The target was a winged helix DNA-binding domain-containing protein. The site spanned a helical surface, the neighbouring strands and a loop between them, and the binder was a nanobody, numbered here sequentially rather than by an antibody scheme.

Target sequence: MYNELDPVLSTPVRLAVVSALIKMKQADFSYLMEITKTTQGNLSHQLKKLNEAEYIEVIKTFKGNYPHTICKLTAKGRKAFEKYVEDIKKYLHL

Starting nanobody: DVQLQESGGGLVQAGGSLRLSCAASGSLDHMFSVGWWRQAPGKEREFVARIIGGEETYLADSVKGRFTISIDSAENTLALQMNRLKPEDTAVYYCFAYALDEYWGQGTQVTVSS

Here is the predicted structure of the unmutated complex.
Amino acid sequence: MYNELDPVLSTPVRLAVVSALIKMKQADFSYLMEITKTTQGNLSHQLKKLNEAEYIEVIKTFKGNYPHTICKLTAKGRKAFEKYVEDIKKYLHL
Amino acid sequence: DVQLQESGGGLVQAGGSLRLSCAASGSLDHMFSVGWWRQAPGKEREFVARIIGGEETYLADSVKGRFTISIDSAENTLALQMNRLKPEDTAVYYCFAYALDEYWGQGTQVTVSS
């Protein structure tokens, strides 16, 4: 049976962000820009959507005087990603 | 995205005052932080002042006692009151906002003559 894939995780940028955060304790905005290869505005938009879904926590701080935004995966986001992986296995015949 | 537009720059004699203003397309009260940076010719951009959470103000040591930062919530503008200006305050001044990431204005020139 092909279950519907989570729409929040069904975009390349949002999936990449959550996937990276599964393996990492946290990631900052600069690193997420590097791995997603997207624009600053698009990444900001996608992080807002993940935060609104409660899949990530966003921590705003400073490193020196410069902004330093840190993202962490929530328990809800982790469960959503694990379900996504199980659902997509059917599409991939795994 | 947030758009920021500075105004109030110009030429002033040493010892004088200027008030910079920054208009924002989004609510400044909802930003994590707003502030001012400056860049003199041939130098790196340097921090001047910021407000965190609309309440906590921080100023660079070089401007403490001379500059004041404030938000006018009714007008949705950020202000920098600059008193007792010195020639070393000459720079392009940039409005700055921090939400999920950083947003910068185009800058306004402040020139302090001796």

All structures and outcomes were computed predictions, with no experimental confirmation.

In the starting model, the binder's CDR1 and CDR2 gathered around target Phe62, while framework residues Trp37 and Phe47 met target Asn65. CDR3 stretched across the strands to the helices.

The first round made Ala99→Asp in CDR3, where alanine only grazed target Lys60. The variant showed improved predicted binding and became the parent. Asp99 formed salt bridges with target Lys48 and Lys60, so the gain probably came from placing a negative charge between two positive ones.

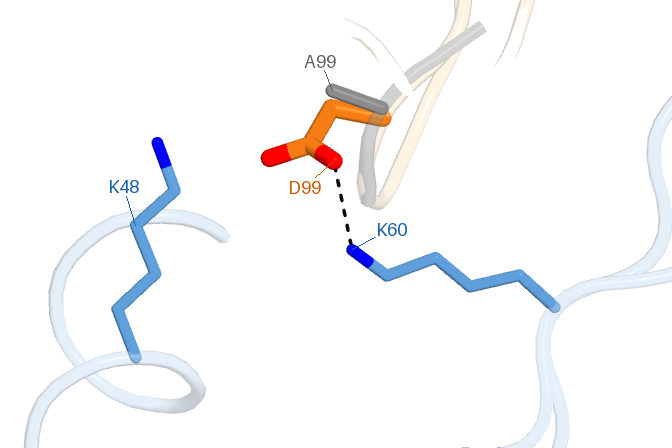
Ala99→Asp beside target Lys48 and Lys60, with the old side chain gray, the new one orange and target residues blue. Here and below, any dashes link polar atoms that lie close in one sampled model; only those that persist from model to model count as bonds in the text.

Leu100→Ile altered a CDR3 residue that lay against target Phe29, Ser44, Lys48 and Val58, its backbone hydrogen-bonded to Thr69. Predicted binding was stronger than the parent's, and the change was kept. Isoleucine preserved that bond and traded Val58 for Leu47, while binder Asp101 picked up target Ser44. Branching closer to the backbone may have suited this helical surface.

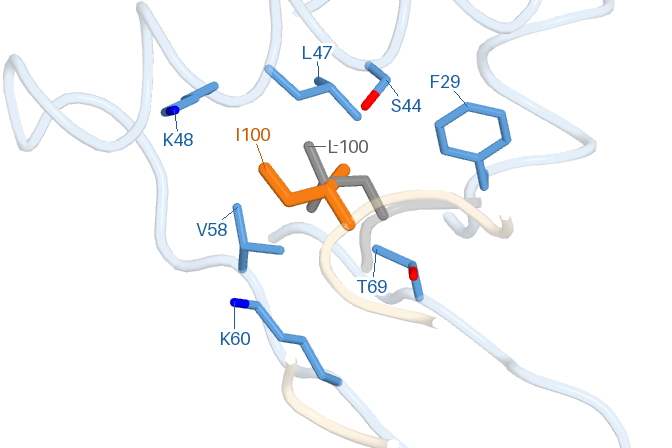
Leu100→Ile among target Phe29, Ser44, Leu47, Lys48 and Val58.

Ser33→Pro replaced a CDR1 serine resting on target Phe62. It lowered predicted affinity and was dropped. Proline reached target Pro67 too, but binder Tyr98 lost its contacts with target Lys60, Thr61 and Phe62. That disturbance apparently outweighed new contacts elsewhere in CDR3.

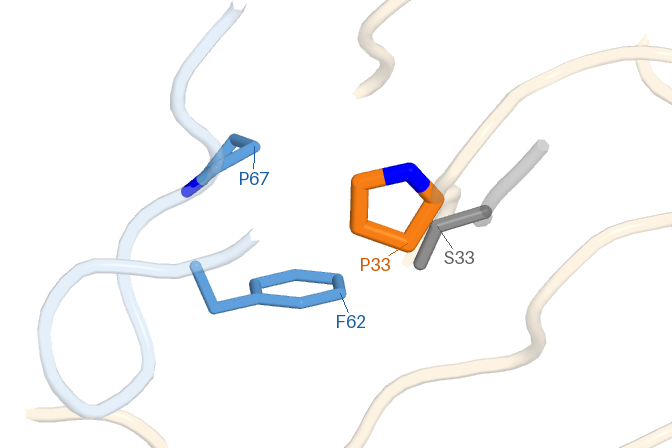
Ser33→Pro beside target Phe62 and Pro67.

Ser33→Ala + Tyr98→Ala changed the same serine along with a CDR3 tyrosine that lay against target Lys60, Phe62 and Pro67 and hydrogen-bonded to Thr69 and the Thr61 backbone. The nanobody became a far weaker predicted binder. Ala33 still touched Phe62, whereas Ala98 retained only Pro67. Losing the tyrosine was the likelier cause, though the pair did not isolate it.

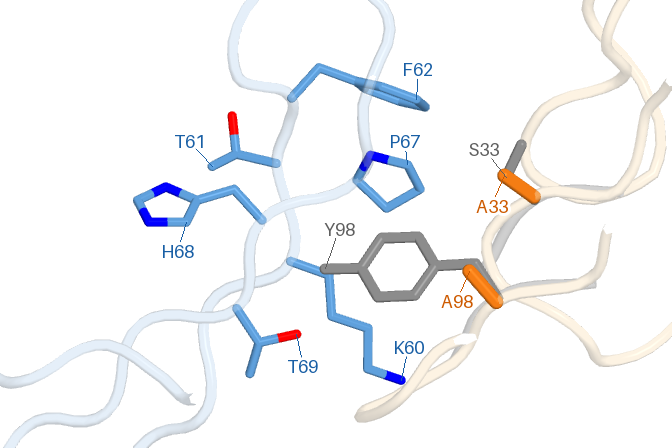
Ser33→Ala + Tyr98→Ala near target Lys60, Thr61, Phe62, Pro67 and Thr69.

Asp101→Leu removed a CDR3 carboxylate that touched target Phe29, Gln40 and Ser44 and hydrogen-bonded to Gln40. Modelled association was on par with the parent, which stayed in place. Leucine covered the same residues without that bond, and binder Ile100 gained target Val58 but lost its bond to Thr69. Added nonpolar contact may have balanced the polar losses.

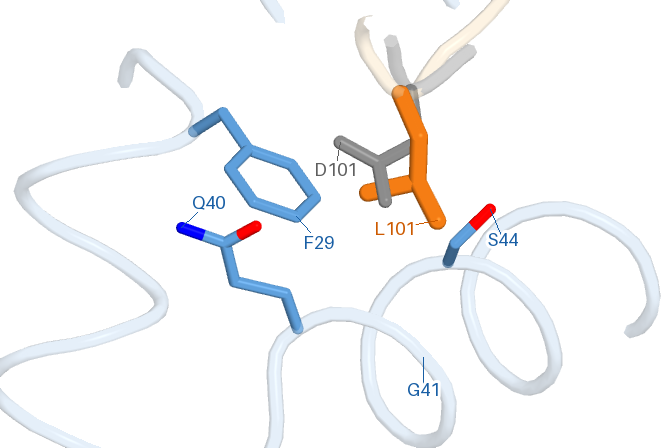
Asp101→Leu near target Phe29, Gln40 and Ser44.

Phe32→Ile exchanged a CDR1 ring that leaned on target Lys60 and Phe62. The outcome was a large loss of predicted binding. The variant could not be placed reliably, leaving no contacts to interpret, but a shorter, branched side chain plausibly could not replace the flat aromatic face.

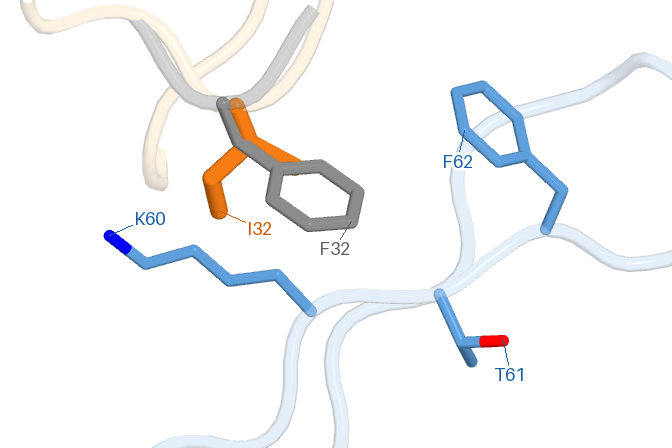
Phe32→Ile, laid onto the parent's pose, near target Lys60, Thr61 and Phe62.

Asp29→Leu + Thr57→Ile changed CDR1 and CDR2 residues that had no consistent contact with the target. The variant showed essentially unchanged predicted binding and was not kept. Neither new side chain engaged the target, so the extra hydrophobic surface presumably had nothing to bury against.

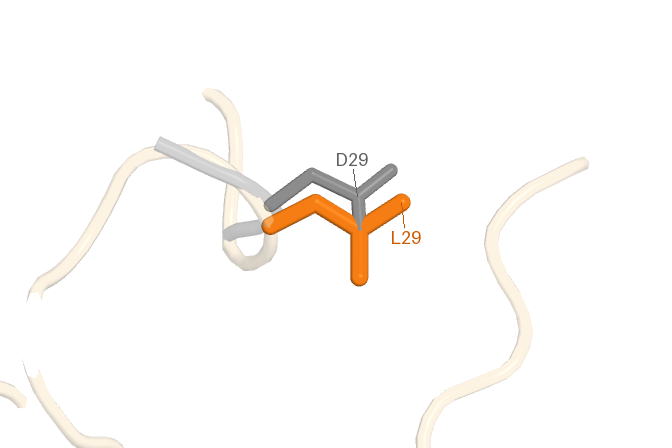
Asp29→Leu, with no target residue near enough to draw.

Tyr98→Met removed, on its own, the binder ring that spanned target Lys60, Phe62 and Pro67. Against the parent, predicted binding was far weaker, and no dependable pose emerged. Methionine is hydrophobic but flexible, and probably could supply neither tyrosine's shape nor its hydrogen bonding.

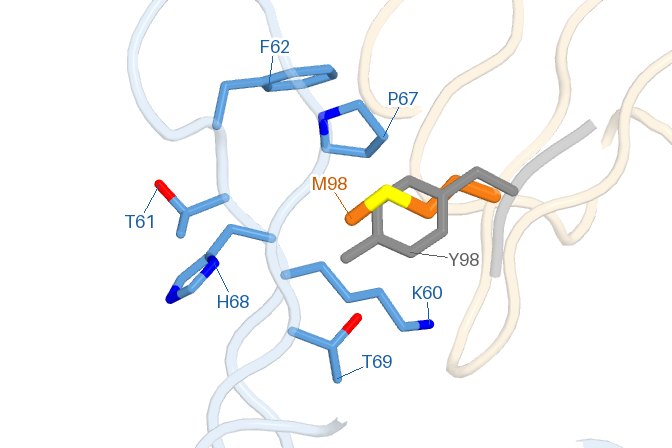
Tyr98→Met near target Lys60, Thr61, Phe62, Pro67 and Thr69.

Asp101→Tyr put a ring where the binder's aspartate met target Phe29, Gln40 and Ser44. It left predicted affinity about the same, and the parent stood. Tyrosine added target Gly41 but gave up the Gln40 hydrogen bond, suggesting that this position accepted bulk without rewarding it.

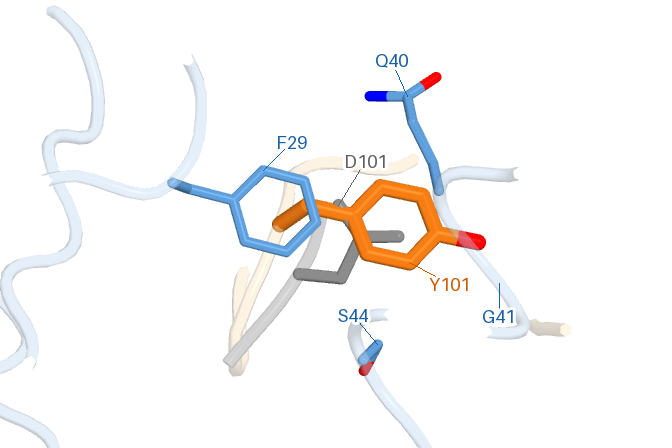
Asp101→Tyr near target Phe29, Gln40, Gly41 and Ser44.

Phe32→Lys placed a charge where the binder's ring met target Lys60 and Phe62. The nanobody became a much weaker predicted binder, with no trustworthy placement. Repulsion from Lys60 may have contributed, but neutral isoleucine had also failed, making loss of the ring the simpler explanation.

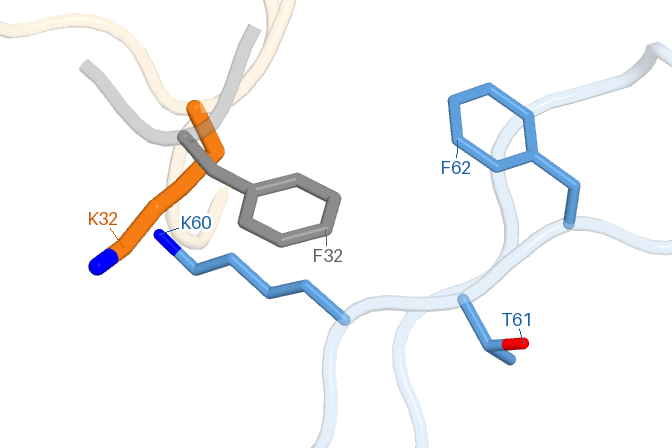
Phe32→Lys near target Lys60, Thr61 and Phe62.

Tyr98→Leu + Glu102→His replaced the tyrosine on the target's strands and a CDR3 glutamate touching target Pro67. Modelled association was strongly disfavored relative to the parent, and the binding geometry was uncertain. The result fitted a need for Tyr98, although histidine's share could not be separated.

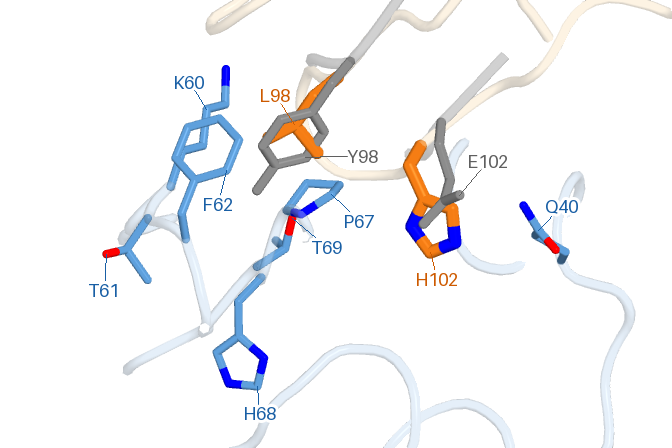
Tyr98→Leu + Glu102→His near target Gln40, Lys60, Phe62 and Pro67.

Asp99→Gln neutralized the binder residue that, in this parent, formed a salt bridge with target Lys60. The outcome was a loss of predicted binding. Glutamine only brushed Lys60, and binder Ser33 slipped off target Phe62. With alanine also inferior, charge seemed to matter here more than polarity alone.

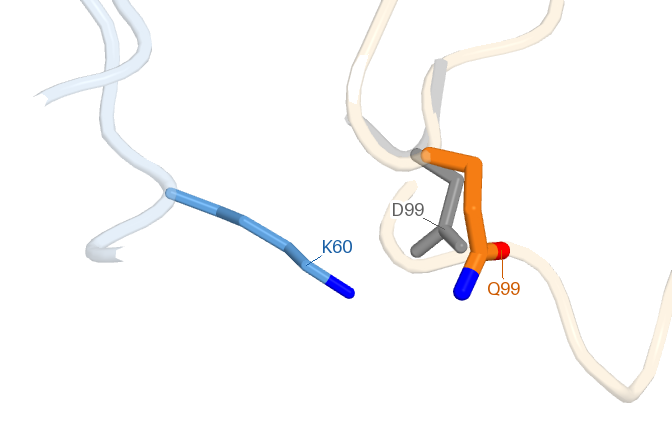
Asp99→Gln beside target Lys60.

Ser33→Met lengthened the small binder side chain next to target Phe62. The variant showed reduced predicted binding. Methionine touched Phe62 and Pro67, but binder Arg50 and Tyr98 both lost Phe62, and Tyr98 lost its bond to the target's Thr61 backbone. Like proline, it appeared to crowd a more valuable neighbour.

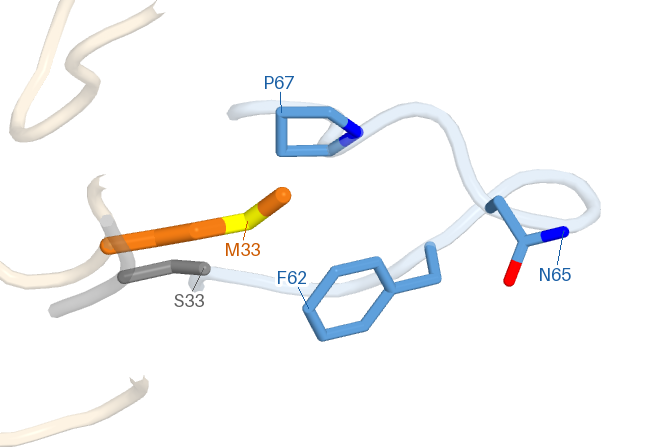
Ser33→Met near target Phe62, Asn65 and Pro67.

Phe96→Tyr added a hydroxyl to a CDR3 ring resting on target Pro67. Predicted binding was roughly equivalent to the parent's, so phenylalanine stayed. The ring still met Pro67, and the hydroxyl apparently found no partner on the target.

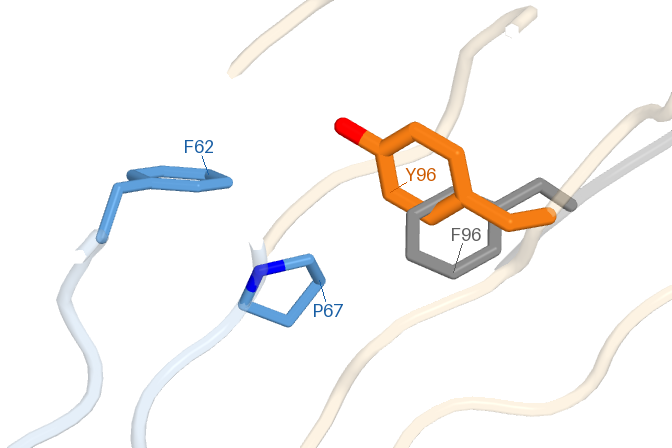
Phe96→Tyr near target Phe62 and Pro67.

Asp101→Gln + Glu102→Leu replaced adjacent binder acids, the first against target Phe29, Gln40 and Ser44, the second against Pro67. Together they raised predicted affinity, giving a new parent. Gln101 kept those neighbours without the Gln40 hydrogen bond, and Leu102 lay against both Tyr66 and Pro67 of the target. Binder Ile100 regained target Val58, while binder Ser33 and Phe96 loosened their contacts. Leucine's nonpolar fit against two rings was a plausible reason, since other changes at 101 had been neutral, but neither change was tested alone.

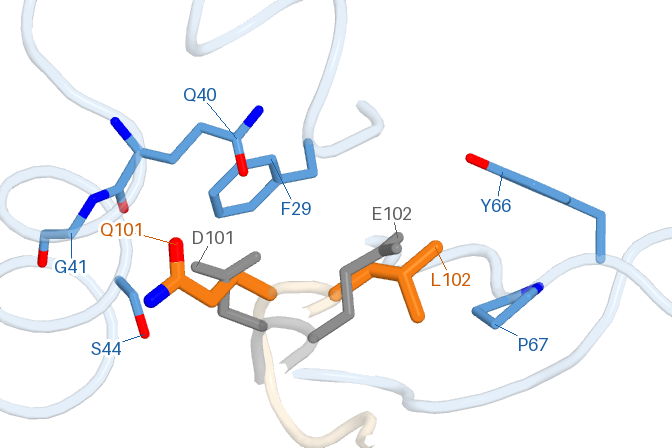
Asp101→Gln + Glu102→Leu near target Phe29, Gln40, Ser44, Tyr66 and Pro67.

Ser33→Met was then made in this parent, where the serine only skimmed target Phe62. The nanobody became a far weaker predicted binder, and the change was dropped. Methionine again reached target Phe62 and Pro67 while binder Tyr98 lost Phe62 and its Thr61 bond. That suggested the same crowding, though the contacts did not explain the larger penalty.

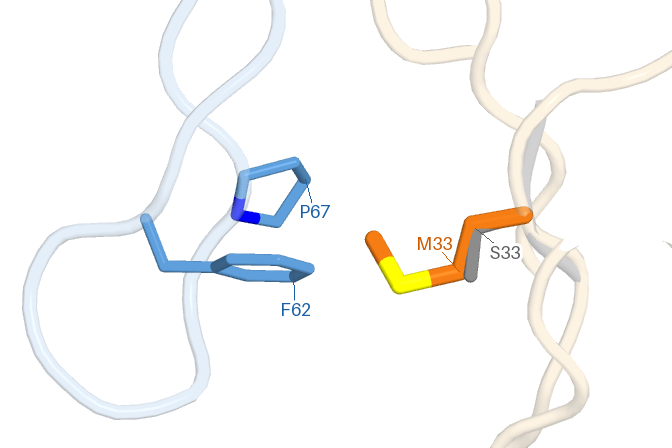
Ser33→Met beside target Phe62 and Pro67.

The best design carried Ala99→Asp + Leu100→Ile + Asp101→Gln + Glu102→Leu. Its predicted binding was far better than the starting nanobody's, and its interface was modelled with confidence.

Final nanobody: DVQLQESGGGLVQAGGSLRLSCAASGSLDHMFSVGWWRQAPGKEREFVARIIGGEETYLADSVKGRFTISIDSAENTLALQMNRLKPEDTAVYYCFAYDIQLYWGQGTQVTVSS

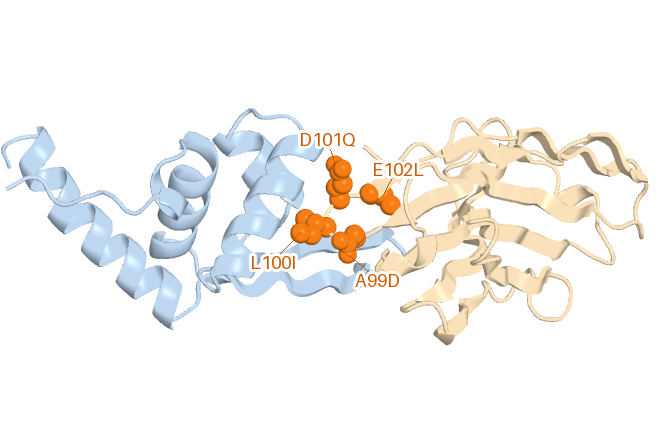
The final complex, with the target pale blue, the binder pale orange and the changed side chains as orange spheres.

The predictions favored an aromatic core on the binder: Phe32 and Tyr98 against target Lys60 and Phe62, with the tyrosine also hydrogen-bonding to Thr69 and the backbones of Thr61 and His68. Binder Trp37, Phe47, Arg50 and Ile52 lent support around target Phe62, Asn65 and Tyr66, but were never varied. In CDR3, the preference was for an acid at 99 facing target Lys60, isoleucine at 100 against the helical surface, and Gln101 paired with a nonpolar Leu102 on target Tyr66 and Pro67. Position 101 alone tolerated quite different side chains, and hydrophobic changes away from the interface brought no predicted gain. The things to avoid were removing either core ring, neutralizing Asp99, and replacing the small Ser33 with proline or methionine, whose extra contact came at Tyr98's expense.